# Fitting a minibinder to the strands and loops of Imm1

The surface covered on Imm1, an immunity protein from Kribbella solani, combined β-strands bearing aromatic and small side chains with loops rich in acidic residues. A 91-residue minibinder lay across it.

Target sequence: MTFTISAYFGSDGYEMPVETEAGVSNFIAHLLAEAKKDADNNLAALYINERPKNERGLPDHEIRVGINPKLSAAALGFTDVDGSFYAQGKRDGDADVPYFSEGHDESFPPDSVVTVELIRKAIMEMLTTGKRATDVNWKSVY

Starting binder sequence: MKVKKIKIGKDIFYKIDFGAFVLLFNAKTGKIYYVNKKPYPGKIIWKSKDFAISIDEKGYFTFYEYNPKQGRYYPISPFQLKFLLEALAKE

Folding the sequences together gives this model.
């Protein structure tokens, strides 16, 4: 069974389907291009469409992807009923690493800097499994 | 908390009535506005069994949903918040 992902950028409600390897590459390229044009639009939310809805009819999880070219940083987050997690990567000083989506921001921990290739592979795994990627060193935010 | 879908000019809003204060959520942009009185900034300015809200020093609101398995409130993105408000407005 093949899973599909809906990706959302900024506050304008733009939705991008992410269903294939080419779709993942297009998502990453689009996010990077937007981040280069507007430093306040470098964070996206992704949802695995086939996962069950919670008791209020909402997605039971959220994938967060940030690409901040000004800081040479990228981040991957995952939240579900088990908690809120980030992909542990390189430490970039002692300060949180900021990402923005039009009037909303999310800072990731200082040790959250990962490669775009790690993010691409994680999304590819989640398209296959419908579950949080396993080939990622997840660390709890809370 | 009561949620009602309203139209102001060309824009669709979800009106979120907490009793002590009222917020408007722009359905297209995800931006949140207060009505009349601006709440004081704080970690949690309103809390129920299922939801909580904070406002930062810049006036930005963060909405939270309670996670019973983890025993704490987790922030909701504007996209998830829109889905939640759509569901609540139909009740």
């Amino acid at each position: 069974m093949t899973f599909t992902i809906s990706a959302y950028f900024g506050s304008d409600g733009y939705e991008m389907p992410v269903e294939t390897e080419a779709g993942v590459s297009n998502f990453i390229a689009h996010l990077l291009a937007e981040a280069k044009k507007d430093a306040d639009n470098n964070l996206a939310a992704l949802y695995i469409n086939e996962r069950p809805k919670n008791e209020r009819g909402l997605p039971d999880h959220e994938i967060r992807v940030g690409i901040n070219p000004k800081l040479s940083a990228a981040a991957l987050g995952f939240t579900d009923v088990d908690g809120s997690f980030y992909a542990q990567g390189k430490r970039d000083g002692d300060a949180d690493v900021p990402y923005f989506s039009e009037g909303h921001d999310e800072s990731f921990p200082p040790d959250s800097v990962v490669t775009v290739e790690l993010i691409r592979k994680a999304i590819m795994e989640m398209l296959t499994t419908g579950k949080r990627a396993t080939d990622v060193n997840w660390k709890s935010v809370y | 908390m009561k949620v009602k879908k309203i139209k102001i000019g060309k824009d669709i809003f979800y009106k979120i009535d907490f009793g002590a204060f009222v917020l408007l959520f722009n359905a297209k942009t995800g931006k949140i506005y207060y009505v009349n009185k601006k709440p004081y900034p704080g970690k949690i300015i309103w809390k129920s069994k299922d939801f909580a809200i904070s406002i930062d020093e810049k006036g930005y609101f963060t909405f939270y949903e309670y996670n019973p398995k983890q025993g704490r409130y987790y922030p909701i993105s504007p996209f998830q918040l829109k889905f939640l408000l759509e569901a609540l407005a139909k009740e």

All structures and binding effects here were model predictions, and experiments might show otherwise. Each round altered the template, meaning the best design up to that point.

## Round 1: D56N, F61Y and F83M

Binder strand residues D56 and F61 had no steady partners, while helical F83 rested on target Y8, L58 and P59. With these changes, the target was predicted to find a tighter partner, which became the template. M83 also reached target Y47, perhaps through its flexibility, while N56 and Y61 grazed target D105 and H104, respectively. No single change could be credited.

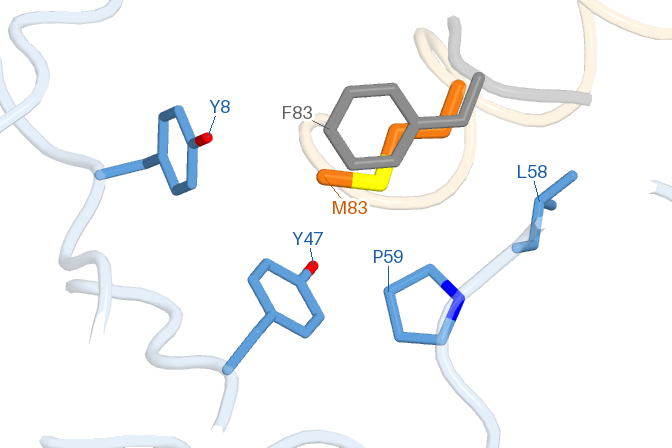
F83M beside target Y8, Y47, L58 and P59, with the old side chain gray, the new one orange and target residues blue. These views use one predicted model apiece and draw its polar contacts as dashes; the description keeps to bonds found in a majority of the models.

## Round 2: K69A and L84K

Binder loop residue K69 lay against target V81 and formed a salt bridge with D82; helical L84 touched target L58. The variant was predicted to associate far less readily and was set aside. No reliable bound arrangement emerged. Removing an ion pair and charging a nonpolar contact were both plausible costs.

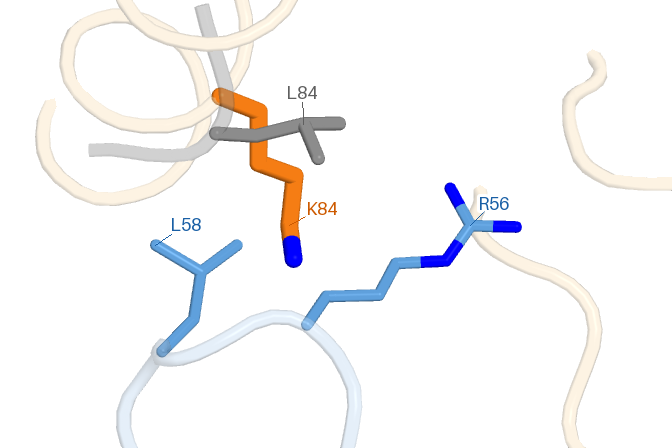
L84K near target R56 and L58.

## Round 3: M83E

Binder M83 sat among target Y8, Y47, L58 and P59. The M83E variant lost much of its predicted affinity and was dropped. The model could not place it with confidence, probably because a carboxylate is costly to strip of water among nonpolar neighbors.

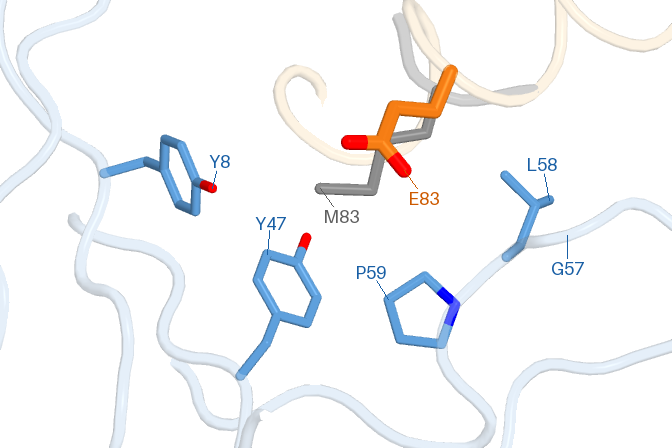
M83E with target Y8, Y47, L58 and P59.

## Round 4: A20E, P78K and A87K

Binder loop residue A20 had no lasting contact; in the helix, P78 touched target H104 and A87 brushed R56 and L58. Together the changes greatly increased predicted affinity and were carried forward.

K78 hydrogen-bonded to the target's G10 backbone and lay along S101, E102 and H104. K87 met target G57 and L58, while E20 stayed unengaged. Elsewhere, binder Y60 gained a hydrogen bond to target D40, and binder E91 lost a salt bridge to target R56. Lysine's reach and charge may have suited this acidic surface, though neither lysine was tested alone.

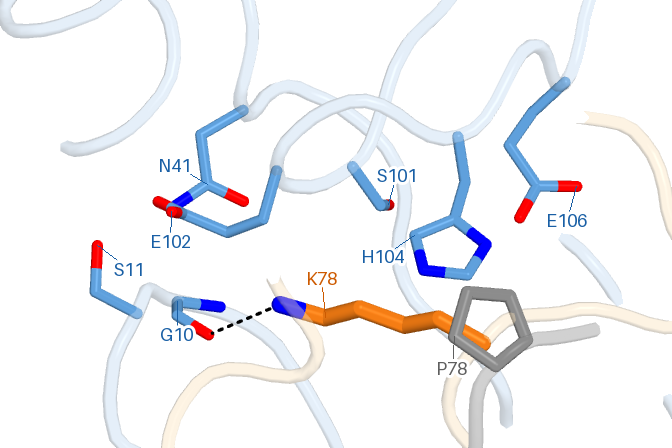
P78K among target G10, S101, E102 and H104.

## Round 5: I32L, Q70R and S77M

Binder strand residue I32 touched target H104. In the binder's loops, Q70 hydrogen-bonded to the backbone of target V81 and D82, and S77 to target E62. The predicted advantage went to the template by a wide margin. L32 left H104, R70 lost the V81 bond, and M77 spread over target L43, A44 and A45, bonding to E62 only through its backbone. The added packing apparently could not offset these losses.

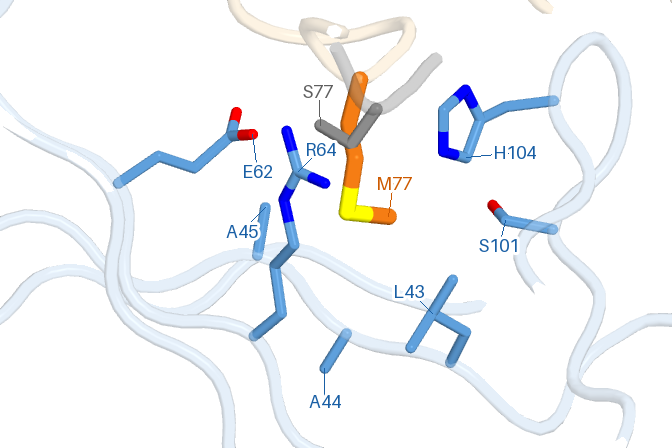
S77M beside target L43, A44, A45 and E62.

## Round 6: E91Q

E91, at the binder's C-terminus, no longer had a steady partner. With E91Q, binding was expected to persist essentially unchanged, and the template stayed. Q91 was equally detached, suggesting that the negative charge mattered little.

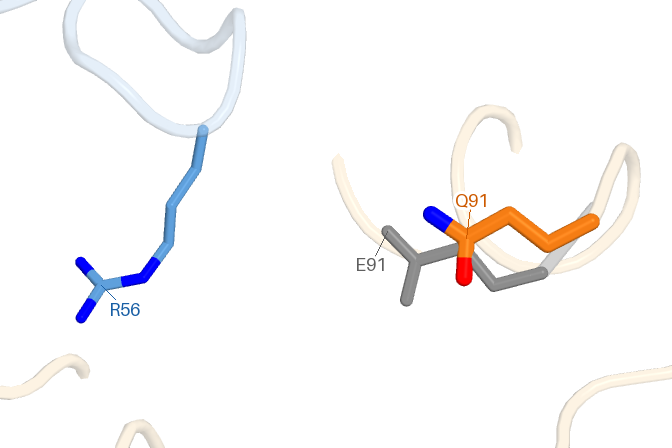
E91Q with target R56.

## Round 7: F79Y and M83L

In the binder's helix, F79 lay on target Y8, F9 and A45, and M83 on Y8, Y47 and P59. The target was predicted to find this variant a far looser partner, and it was discarded. Y79 kept the same neighbors, but L83 retained only P59, and binder K78 lost its bond to target G10. Branched leucine may have fitted the aromatic patch poorly, or the new hydroxyl may have been awkward to bury.

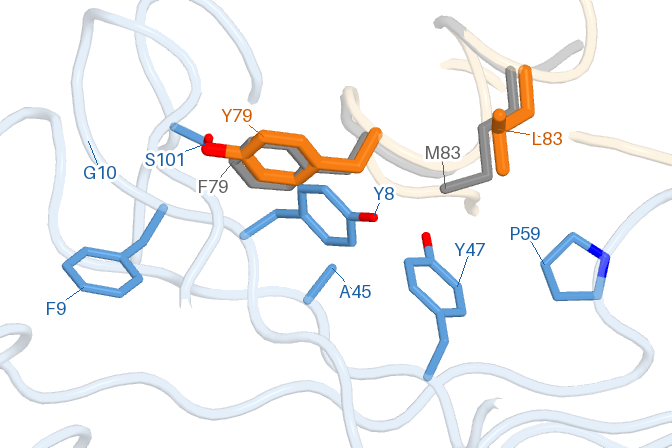
F79Y and M83L near target Y8, F9, A45, Y47 and P59.

## Round 8: Y60N, Y61K and Y74L

All three tyrosines lay in binder strands. Y60 bonded to target D40 and covered F100, G103 and D105; Y61 paired backbones with target G103 and D105; Y74 covered target G83, S84 and Y142. Predicted association was much poorer, so the template remained. N60 and K61 disengaged, and L74 kept only G83. Losing both broad ring surfaces and backbone pairing probably loosened the fit.

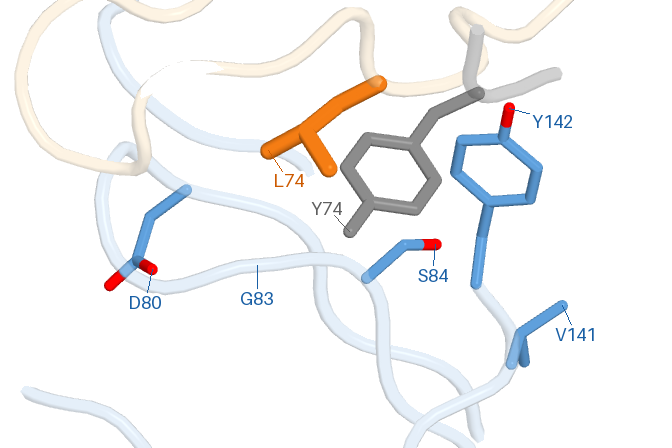
Y74L beside target G83, S84 and Y142.

## Round 9: K28T, Q70R and K78R

Binder loop residue K28 touched target D12, Q70 held the backbone of target V81 and D82, and K78 reached target G10 and S101, E102 and H104. The variant lost a great deal of computed affinity and was not kept. Without a dependable model of the complex, the cause stayed unclear, although Q70R had also featured in round 5's decline.

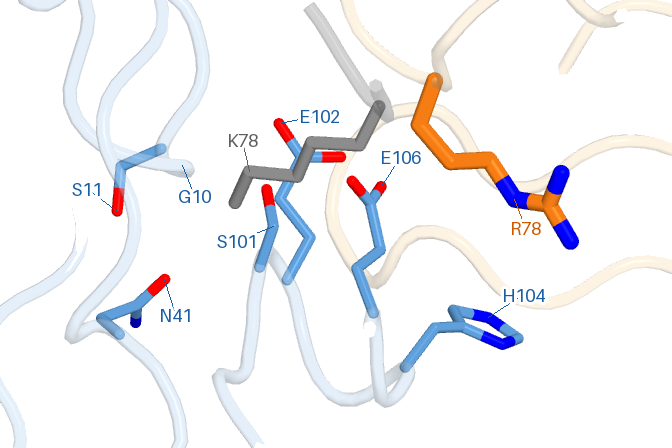
K78R among target G10, S101, E102 and H104.

## Round 10: R72Y and P75Y

Along one binder strand, R72 rested on target Y142 and P75 made a backbone hydrogen bond to target R64. The changes sharply decreased predicted affinity and were abandoned. Y72 still touched Y142, but Y75 exchanged R64 for target E106, and binder K78 lost its bond to target G10. Replacing rigid proline may have disturbed the approach to the helix.

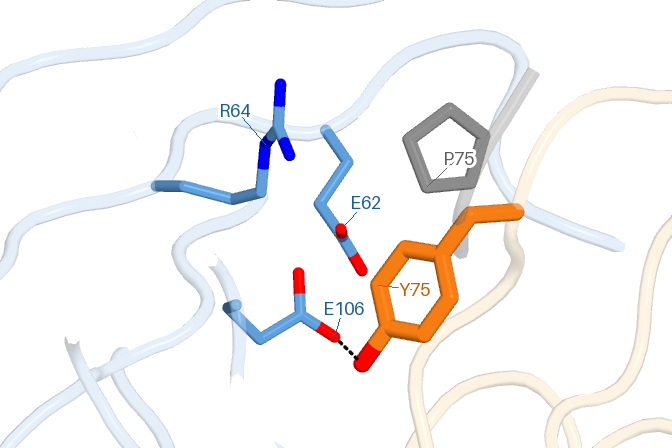
P75Y near target E62, R64 and E106.

## Round 11: K31E and E91R

Binder strand residue K31 only skimmed target E102, and E91 was free. The template held a large predicted advantage and stayed. Neither replacement found a new partner, while binder Y60 and K78 lost their bonds to target D40 and G10. Repulsion between E31 and target E102 was plausible, but an effect of R91 could not be excluded.

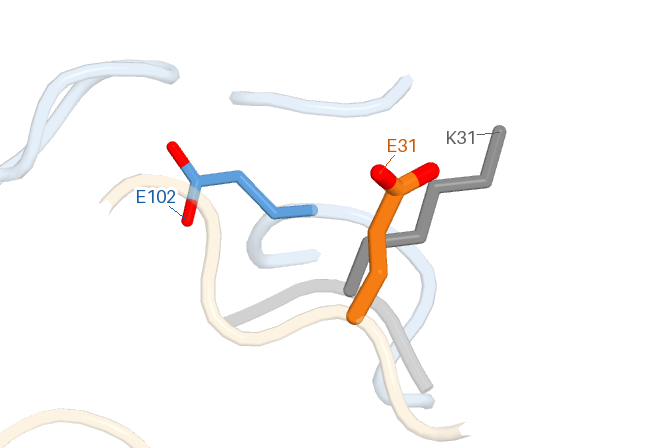
K31E with target E102.

## Round 12: F79H and E91N

Binder F79 covered target Y8, F9 and A45, while E91 touched nothing steadily. Binding was expected to weaken greatly, and the pair was rejected. H79 traded target F9 for Y47, binder M83 slipped off target Y8, and N91 remained free. Since another amide had been tolerated at 91, the smaller, more polar ring at 79 was the likelier cause.

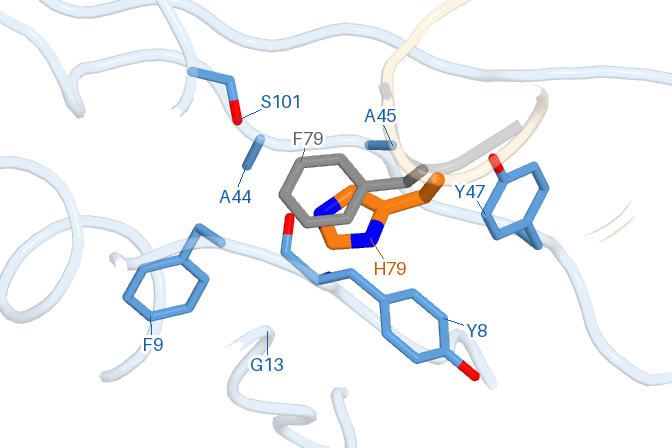
F79H among target Y8, F9, A45 and Y47.

## Round 13: S77T

Binder S77, just before the helix, hydrogen-bonded to target E62. With S77T, the target was predicted to find a tighter partner, which became the template. T77 kept that bond, added one through its backbone, and nestled against target A45, E62, R64 and E106. Unlike methionine, threonine preserved the hydroxyl, and its methyl group probably filled a little spare room.

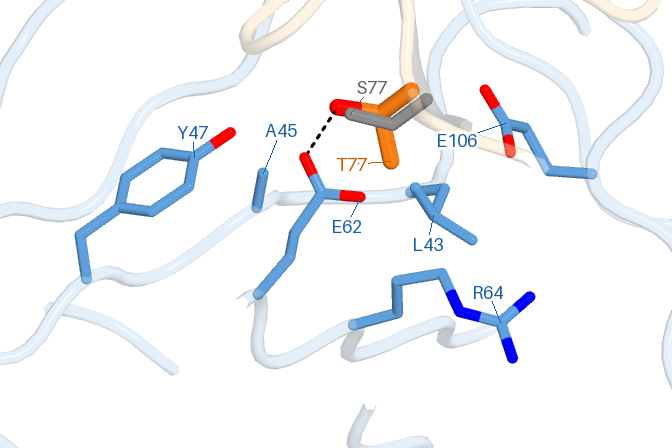
S77T beside target A45, E62, R64 and E106.

## Round 14: Q80Y and M83F

Helical binder residue Q80 touched target E62 and bonded through its backbone to Y47; M83 lay on target Y8, Y47 and P59. The variant was predicted to associate more readily, and both changes were adopted. Y80 kept the backbone bond, covered target Y47, L58 and P59, and hydrogen-bonded to N54 and the P59 backbone. The restored F83 touched target Y8 and Y47. Tyrosine seemed suited to this partly nonpolar, partly polar site, though its contribution was not isolated.

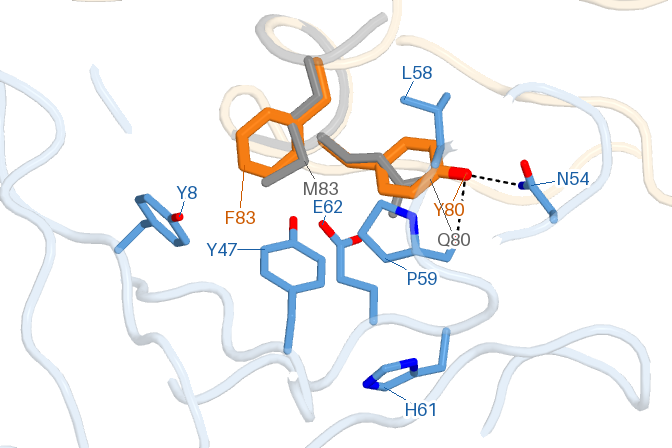
Q80Y and M83F with target Y8, Y47, N54, L58 and P59.

## Round 15: Y60R and I76Q

Binder Y60 bonded to target D40 and spread over F100, G103, H104 and D105, while loop residue I76 grazed target E62 and E106. The variant lost predicted affinity and was passed over. R60 formed salt bridges with target D40 and D105 but otherwise lay only on G103; Q76 made glancing contacts. Exposed ion pairs may have been a poor exchange for ring packing.

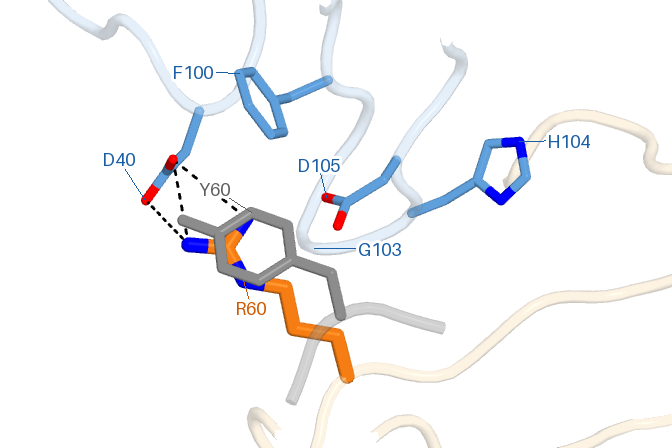
Y60R near target D40, F100, G103 and D105.

## Round 16: Y60F, R72F and T77S

Binder Y60 covered its patch around target D40 and F100, R72 touched target Y142, and T77 sat against target E62 and its neighbors. The changes did not appreciably alter predicted affinity, and the template was retained. F60 kept the packing without the D40 bond, suggesting that the ring mattered more than the hydroxyl. F72 stayed on Y142, and S77 kept its E62 bonds but lost the packing. Given round 13, a gain elsewhere may have masked a cost at 77.

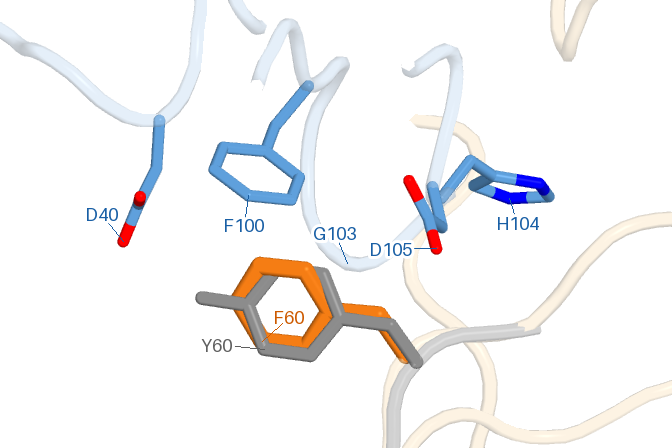
Y60F with target D40, F100, G103, H104 and D105.

## Round 17: L84V and L88A

In the binder's helix, L84 touched target L58 and L88 brushed target R56. The predicted advantage lay with the template, which was kept. V84 still met L58, A88 had no steady contact, and binder K28 lost its salt bridge to target D12. Shorter side chains, with valine's weaker helix preference, may have shifted the helix.

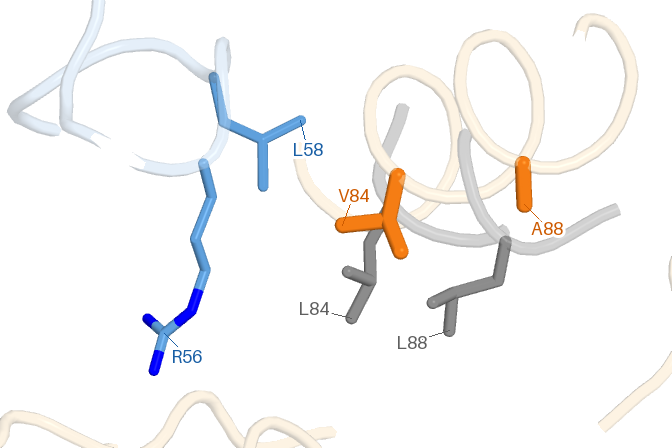
L84V and L88A near target R56 and L58.

## What the predictions favored

The best design came from round 14 and was predicted to bind far better than the start, with a confidently modelled interface. It carried A20E, D56N, F61Y, S77T, P78K, Q80Y and A87K.

Final binder sequence: MKVKKIKIGKDIFYKIDFGEFVLLFNAKTGKIYYVNKKPYPGKIIWKSKDFAISINEKGYYTFYEYNPKQGRYYPITKFYLKFLLEKLAKE

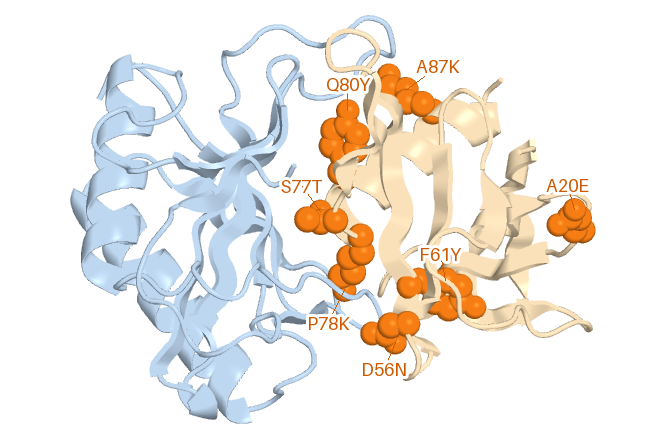
The whole final complex, with the target pale blue, the binder pale orange and side chains that differ from the start as orange spheres.

Over target Y8, F9, A45, Y47, L58 and P59, the predictions favored a largely nonpolar helix face: phenylalanine at binder position 79, tyrosine at 80, phenylalanine or methionine at 83, and leucine at 84. Just before it, they preferred a small hydroxyl side chain at 77, especially threonine, facing target E62.

Around the target's acidic loops, the favored binder had lysines at 28, 69 and 78, an aromatic ring at 60, and backbone pairing from 61. Binder Q70 held the target backbone at V81 and D82, and binder Y74 covered target Y142. Most of these preferences rested on combined changes.

The clearest thing to avoid was a negative charge at binder position 83. Designs with more polar rings at 79, nonaromatic residues at 60, arginine at 70, glutamate at 31, or bulky replacements at 75 or 77 also fared worse in the predictions.